# Fitting a nanobody to a TonB domain

How can a binder grip a surface that mixes exposed backbone, small nonpolar side chains and flexible charged ones? Each must give up contact with water, and each needs a different partner in return. That is the problem posed by this site, where a strand lies beside a helix on a TonB family C-terminal domain from Enterobacterales.

Target: MSGHQGWQSEVHQRIAKTKRYPRAALRYRSTGVSHIKVVLDSRGQVIAASLLNSSGTKILDKEALATISRAAPFPTPPETLLVDGRVEFIAPIVFDTTSI

Starting nanobody: QVQLQESGGGLVQPGGSLRLSCSASGSISNIYLLGWYRQALGKQRELVANIDDNDDTDYIDSVKGRFTISRDNAKNMVYLQMNSLKPEDTAVYFCNAVRRDPSNPGVYEFYWGQGTQVTVSS

The predicted pose of the binder on its target:
Amino acid sequence: MSGHQGWQSEVHQRIAKTKRYPRAALRYRSTGVSHIKVVLDSRGQVIAASLLNSSGTKILDKEALATISRAAPFPTPPETLLVDGRVEFIAPIVFDTTSI
Amino acid sequence: QVQLQESGGGLVQPGGSLRLSCSASGSISNIYLLGWYRQALGKQRELVANIDDNDDTDYIDSVKGRFTISRDNAKNMVYLQMNSLKPEDTAVYFCNAVRRDPSNPGVYEFYWGQGTQVTVSS
């Protein structure tokens, strides 16, 4: 198993641990998935994110971006993953609640 | 490009107060989210507070009721008022801005300040 799979697992675990359900979204029973492409520098700092697919609401998309900010810096990427000093990954930020 | 500069850090006794300021300059249109983060020695950076383009705020539980984030759009400033400071608030505090890329819808750029040290010690 390459270090790539281990690093990606740490990244996804970090995001899952950092995710929060916004109170406004709970009030309106909003659910959905924001798919975010994240660009990191060589130290794991977030330099850009692209909202590839909206969750369907601004509230959840805002929280998805805040989750990325809150999780930064990510674990240092292995050098083998860097292209021009950067690495990208796609994160599904899932907002699903049993209370809906 | 957005440039962020923090100020207002320092040494304070437990129970004291500080006000952090973050000056934003450069291309400041399309700011979607502004925030304060902190990193204590040997720990990961964590959110403290953020404020969005509708003035909705969010705080971590450990600072609720003690810290207030605010902004002044006319001066391109964001503030963190920190009251009832505790030794566990000791950290380097960073300003963060998330800007919509005006040329690429759905793309967001992240900018970070260099940080300002806050030390709470008797």

Residues are numbered sequentially along each chain, without an antibody numbering scheme. All structures and outcomes here are a model's predictions, unverified by experiment. Each round makes swaps in the binder and compares the variant with the template, the best design so far.

## Round 1: D58Y, E109Y

The binder's Asp58, in CDR2, forms a salt bridge with the target's Arg20 but lies near its like-charged Glu63. Glu109, in CDR3, grazes the target's Ile47 and Ala48. Would D58Y and E109Y change predicted binding?

Result: Yes, it is predicted to be far weaker. No reliable binding position emerges, so contacts cannot show which swap is responsible.

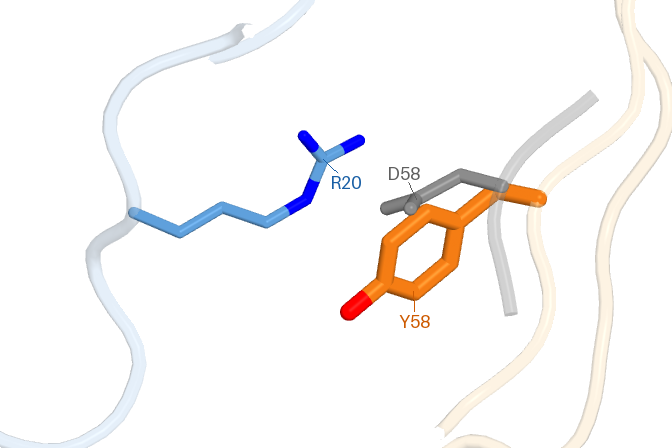
D58Y beside the target's Arg20, with the old side chain gray, the new one orange and target residues blue. These views use one predicted model apiece and draw its polar contacts as dashes; the text follows the consensus of the predictions, so the two can differ.

## Round 2: Y32F, F110W

The binder's Tyr32, in CDR1, rests against the target's Lys58, Lys62 and Leu65. Phe110, in CDR3, covers the target's Val46 to Ala49, Ile68 and Ser69, and bonds backbone to backbone with Ile47. Were the binder to carry Y32F and F110W, how would it fare?

Result: Likely on par with the template, which stays. Trp110 keeps the same partners, and the binder's Tyr37 gains a hydrogen bond to the target's Ser69 backbone but leaves Arg70. Phe32 and the binder's Asp53 both lose the target's Lys58. Gains and losses may cancel.

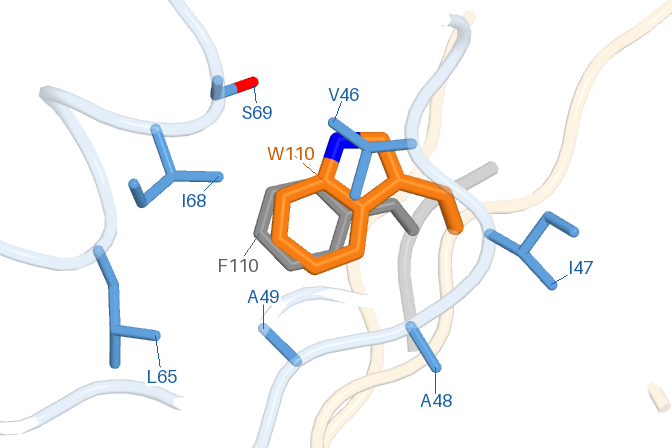
F110W among the target's Val46 to Ala49, Leu65, Ile68 and Ser69.

## Round 3: N50Y, D53W, Y108R, E109F

In CDR2, Asn50 brushes the target's Ala66 and Asp53 pairs with its Lys58. In CDR3, Tyr108 bonds through its backbone to the target's Ala49 and leans on Leu65, while Glu109 skims Ile47 and Ala48. Is a variant with N50Y, D53W, Y108R and E109F worth pursuing?

Result: No, it is predicted to bind far worse, with no dependable placement. Putting a charge beside the target's nonpolar Leu65 is one possible cause.

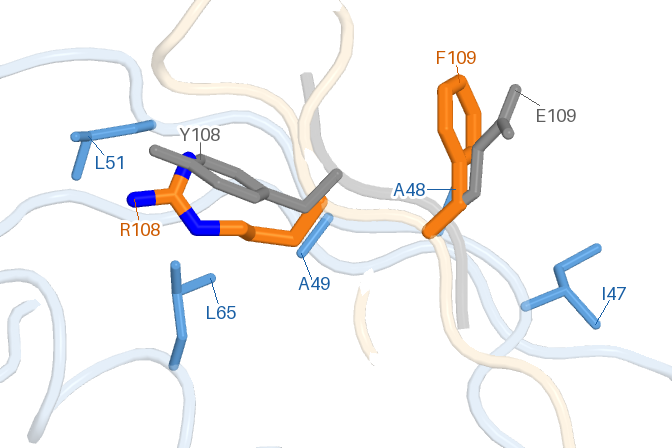
Y108R and E109F, overlaid on the template's pose, near the target's Ile47, Ala48, Ala49, Leu51 and Leu65.

## Round 4: E109Y

The binder's Glu109 makes only glancing contact with the target's Ile47 and Ala48. Claim: the E109Y variant and the template are predicted to bind about equally. True or false?

Result: False; the variant is predicted to bind better and becomes the template. Tyr109 settles against the target's Ala48, though the binder's Asp53 loses its salt bridge to Lys58. This nonpolar spot probably suits a ring better than an acid. The comparison also implicates D58Y in round 1.

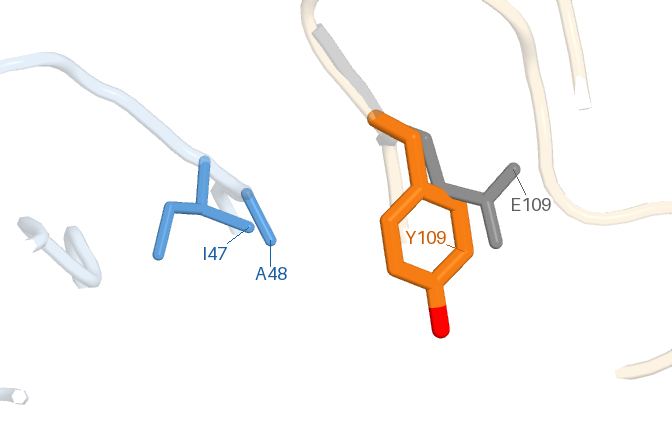
E109Y beside the target's Ile47 and Ala48.

## Round 5: L34M, D58Y

The binder's Leu34, in CDR1, has no lasting target contact, and Asp58 sits near the target's Glu63. Is it true that L34M and D58Y would leave modelled binding unaffected?

Result: No, predicted binding drops sharply, and the complex has no trustworthy arrangement. Removing a likely repulsion evidently does not guarantee a gain.

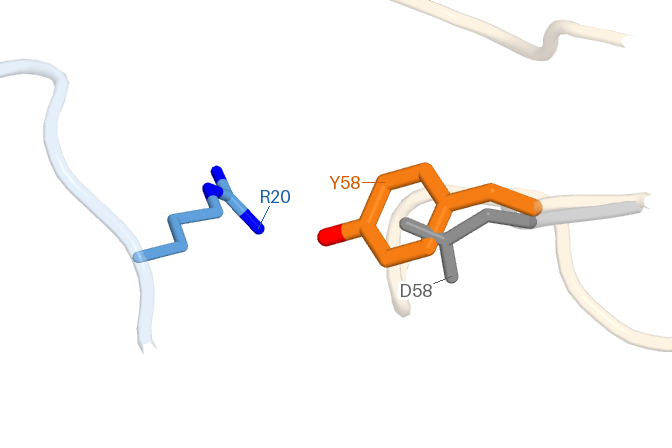
D58Y, overlaid on the template's pose, near the target's Arg20.

## Round 6: L33V

The binder's Leu33, in CDR1, rests on Ala66 of the target's helix. Would L33V alter predicted binding?

Result: Yes, the variant is predicted to bind more weakly. Val33 holds no steady contact, probably because it is too short to reach. The binder's Tyr32 also leaves the target's Lys62, although framework Arg45 gains a hydrogen bond to the target's Ala72 backbone.

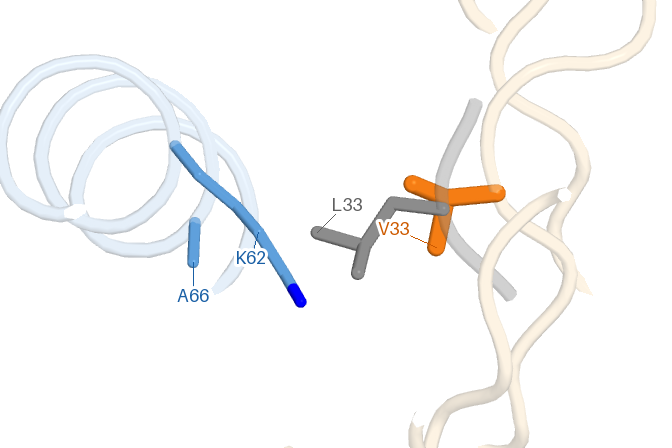
L33V near the target's Lys62 and Ala66.

## Round 7: D58Y, R99I

The binder's Asp58 still neighbors the target's Glu63, while Arg99, in CDR3, makes no regular contact. With D58Y and R99I, how would the binder fare?

Result: Likely far worse than the template, with no convincing pose. D58Y is the common thread with rounds 1 and 5, suggesting that these early designs tolerate it poorly.

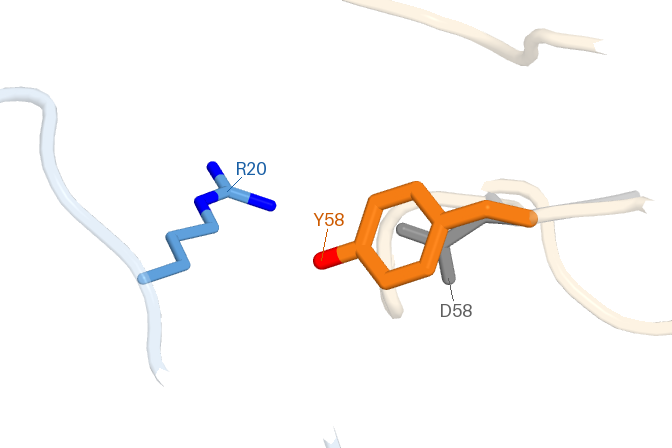
D58Y near the target's Arg20.

## Round 8: G106Y, V107L

In CDR3, Gly106 shares a backbone hydrogen bond with the target's Leu51, and Val107 lightly touches its Ala49 and Ser50. Is the G106Y and V107L variant worth pursuing?

Result: No, predicted binding is worse. Tyr106 keeps the backbone bond and adds packing on Leu51, but Leu107 only skims the strand, and the binder's Gln44 leaves the target's Arg14. Losing glycine's flexibility might strain the loop, though the contacts do not settle this.

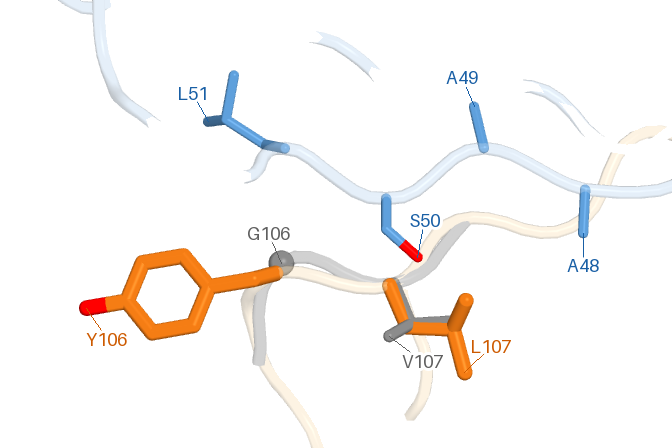
G106Y and V107L along the target's Ala48, Ala49, Ser50 and Leu51.

## Round 9: Y32F, D52E, N96S, Y108Q

The binder's Tyr32 lies on the target's Lys62 and Leu65, and Asp52, in CDR2, forms a salt bridge with that lysine. In CDR3, Asn96 grazes the target's Ser69, and Tyr108 engages Ala49 and Leu65. Claim: Y32F, D52E, N96S and Y108Q together leave predicted binding about equal. True or false?

Result: False; the variant is predicted to bind far worse and cannot be placed with confidence. Losing the ring over Leu65 is again a suspect, but is not tested alone.

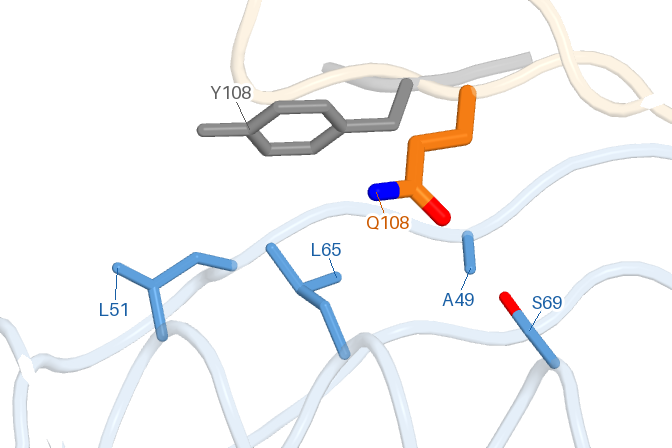
Y108Q near the target's Ala49, Leu51, Leu65 and Ser69.

## Round 10: D56E, V107Y, Y108A, F110Q

The binder's Asp56, in CDR2, brushes the target's Lys62, and Val107 brushes Ala49 and Ser50. Its Tyr108 and Phe110 bond to the target's strand and pack against the helix. Is it true that D56E, V107Y, Y108A and F110Q would leave modelled binding unaffected?

Result: No, it is predicted to fall steeply, with no reliable pose. Removing both rings plausibly strips away much of the nonpolar contact.

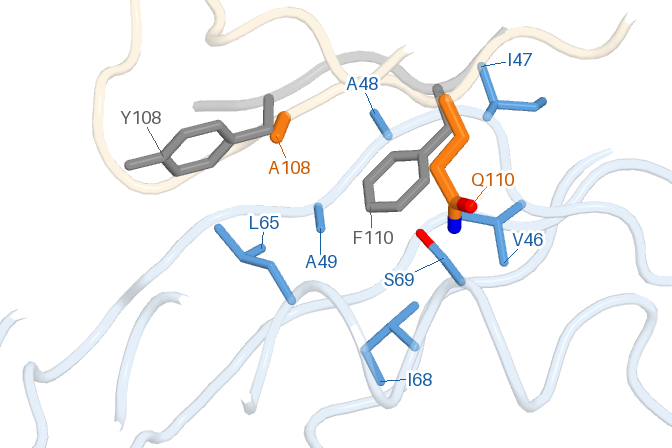
F110Q and Y108A, overlaid on the template's pose, by the target's Val46 to Ala49, Leu65, Ile68 and Ser69.

## Round 11: Y32F, F110W

The binder's Tyr32 now touches the target's Lys62 and Leu65, while Phe110 still lies between strand and helix. Would Y32F and F110W change predicted binding on a template carrying Tyr109?

Result: Yes, it is predicted to be stronger, and both swaps carry forward. Both positions keep their partners, and Trp110 adds a hydrogen bond to the target's Ser69. The binder's Tyr37 trades packing on Ser69 and Arg70 for hydrogen bonds to Ser69, while Gln44 leaves the target's Arg14. Unlike in round 2, this template has no Lys58 contacts to lose, which may help explain the difference.

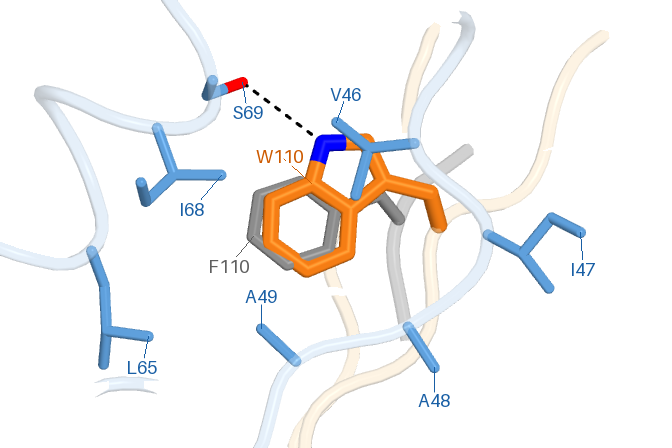
F110W among the target's Val46 to Ala49, Leu65, Ile68 and Ser69.

## Round 12: D58Y, V107T

Here the binder's Asp58 forms a salt bridge with the target's Arg20, and Val107 skims Ala49 and Ser50. Were the binder to carry D58Y and V107T, how would it fare?

Result: Likely better than the template, which it replaces. Tyr58 lies against the target's Arg70, and Thr107 hydrogen-bonds to Ser50, though Trp110 loses its bond to Ser69. Threonine offers a hydroxyl in nearly valine's shape, and aromatic rings pack well on arginine. Either Thr107 or the round 11 swaps may be what makes Tyr58 acceptable now.

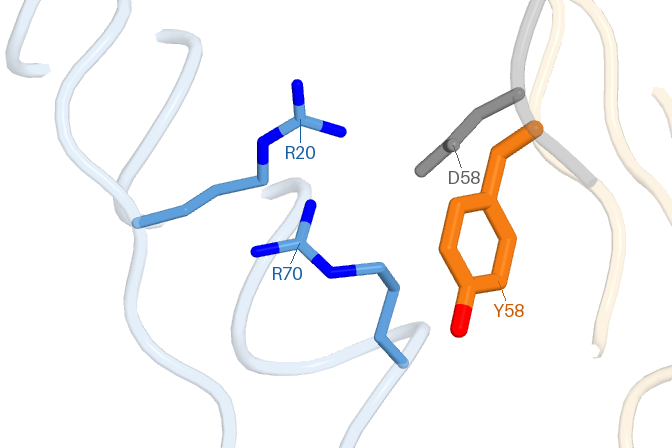
D58Y near the target's Arg20 and Arg70.

## Round 13: F32W, G106N, Y109F, W110A

The binder's Phe32 covers the target's Lys62 and Leu65, Gly106 bonds to Leu51, Tyr109 rests on Ala48, and Trp110 spans strand and helix. Is a variant with F32W, G106N, Y109F and W110A worth pursuing?

Result: No, predicted binding is far worse, and no credible pose remains. Shrinking tryptophan to alanine probably leaves a cavity, though the other swaps may contribute.

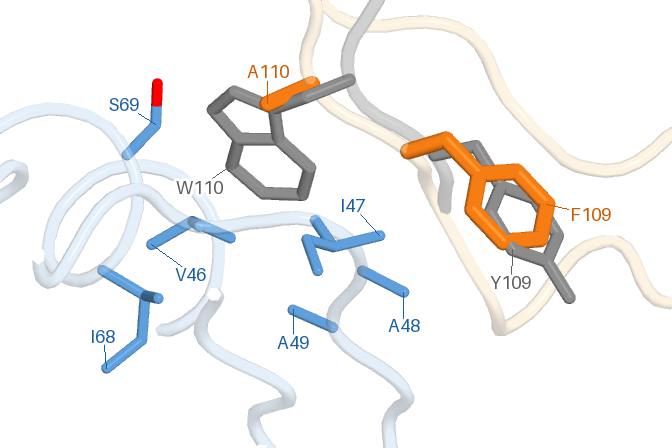
W110A and Y109F by the target's Val46 to Ala49, Ile68 and Ser69.

## Round 14: N54D, D55G, R99I, R100E

In CDR2, Asn54 just reaches the target's Lys62. Its neighbor Asp55 has no stable contact, nor do Arg99 and Arg100 in CDR3. Claim: N54D, D55G, R99I and R100E leave predicted binding about equal. True or false?

Result: False; the variant is predicted to bind better and becomes the template. Asp54 forms a salt bridge with Lys62, and the binder's Arg45 gains a backbone hydrogen bond to the target's Gln45. The other new residues stay clear of the target. The salt bridge may help, as may a more negative binder facing this lysine- and arginine-bearing site.

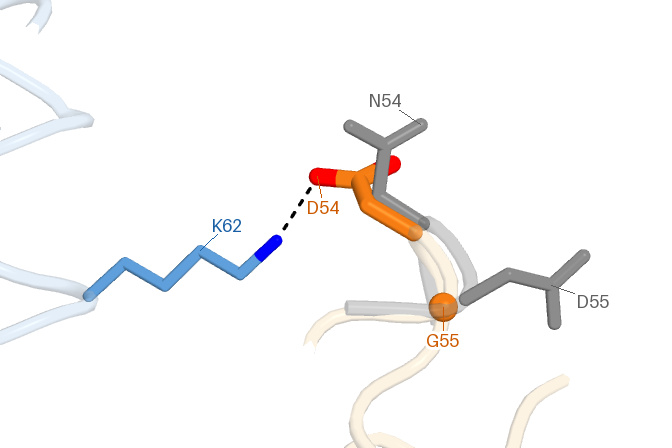
N54D and D55G near the target's Lys62.

## Round 15: N50F, D52Y, Y58T, Y109I

The binder's Asn50 hydrogen-bonds to the target's Ser69, Asp52 pairs with Lys62, Tyr58 lies on Arg70, and Tyr109 on Ala48. Is it true that N50F, D52Y, Y58T and Y109I would leave modelled binding unaffected?

Result: Yes, predicted binding is essentially unchanged, and the template stays. Phe50 packs along the target's helix, Tyr52 hydrogen-bonds to Glu63 and Arg70, and Thr58 bonds to Arg20 while still touching Arg70. Position 52's salt bridge disappears, Ile109 only grazes the strand, and nearby contacts reshuffle. One set of interactions seems to substitute for another.

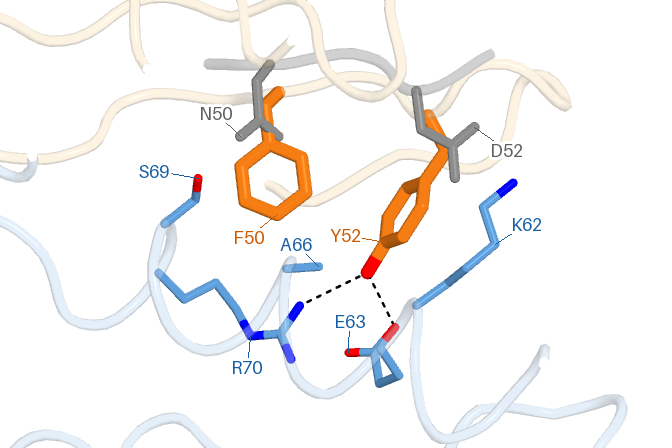
D52Y and N50F by the target's Lys62, Glu63, Ala66, Ser69 and Arg70.

## Round 16: Y109R

The binder's Tyr109 sits against the target's Ala48. Would Y109R change predicted binding?

Result: No, the prediction is essentially the same, so Tyr109 is kept. Arg109 merely brushes the target's Ile47 and Ala48. The ring thus seems dispensable here, and round 4's gain may owe more to removing the acid.

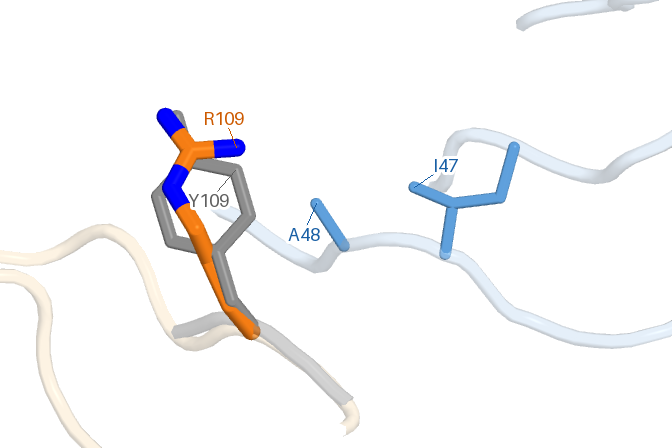
Y109R beside the target's Ile47 and Ala48.

## What does this target want from a binder?

The best design is the round 14 variant, carrying Y32F, N54D, D55G, D58Y, R99I, R100E, V107T, E109Y and F110W. It is predicted to bind far better than the starting nanobody, with a confidently modelled interface.

Final nanobody: QVQLQESGGGLVQPGGSLRLSCSASGSISNIFLLGWYRQALGKQRELVANIDDDGDTYYIDSVKGRFTISRDNAKNMVYLQMNSLKPEDTAVYFCNAVIEDPSNPGTYYWYWGQGTQVTVSS

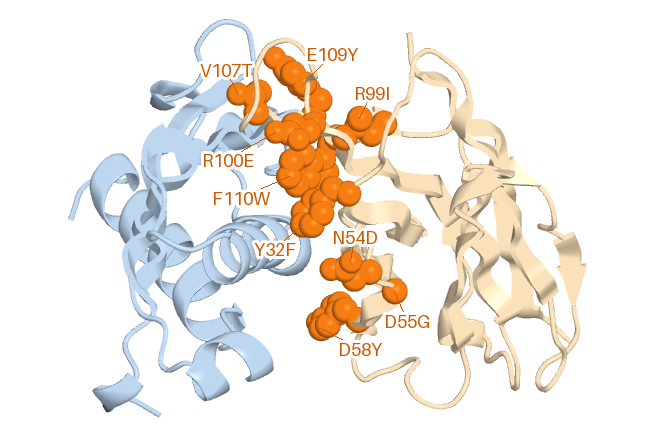
The final complex, with the target pale blue, the binder pale orange and side chains that differ from the start as orange spheres.

The predictions favor a CDR3 that pairs with the target's strand, with the backbones of binder positions 106, 108 and 110 bonding to Leu51, Ala49 and Ile47. They favor a large aromatic at 110 between strand and helix, tyrosine at 108 over Leu65, and a small hydroxyl-bearing side chain at 107 facing Ser50. At 109, tyrosine and arginine serve about equally.

Along the target's helix, the favored design places the binder's Phe32 on Lys62, Leu65 and Ala66, and surrounds Lys62 with acids at 52, 53 and 54, although 52 can change in combination with other swaps. Its Tyr37 and Asn50 hydrogen-bond to the target's Ser69, while Leu47 and Tyr58 pack on Arg70.

The predictions argue against glutamate at binder position 109, valine at 33, and enlarging 106 and 107 together. Every variant losing the ring at 108 or 110 fares far worse in the model, though always alongside other swaps. They also favor retesting swaps as the template changes, since both D58Y and the Y32F and F110W pair fare differently on different backgrounds.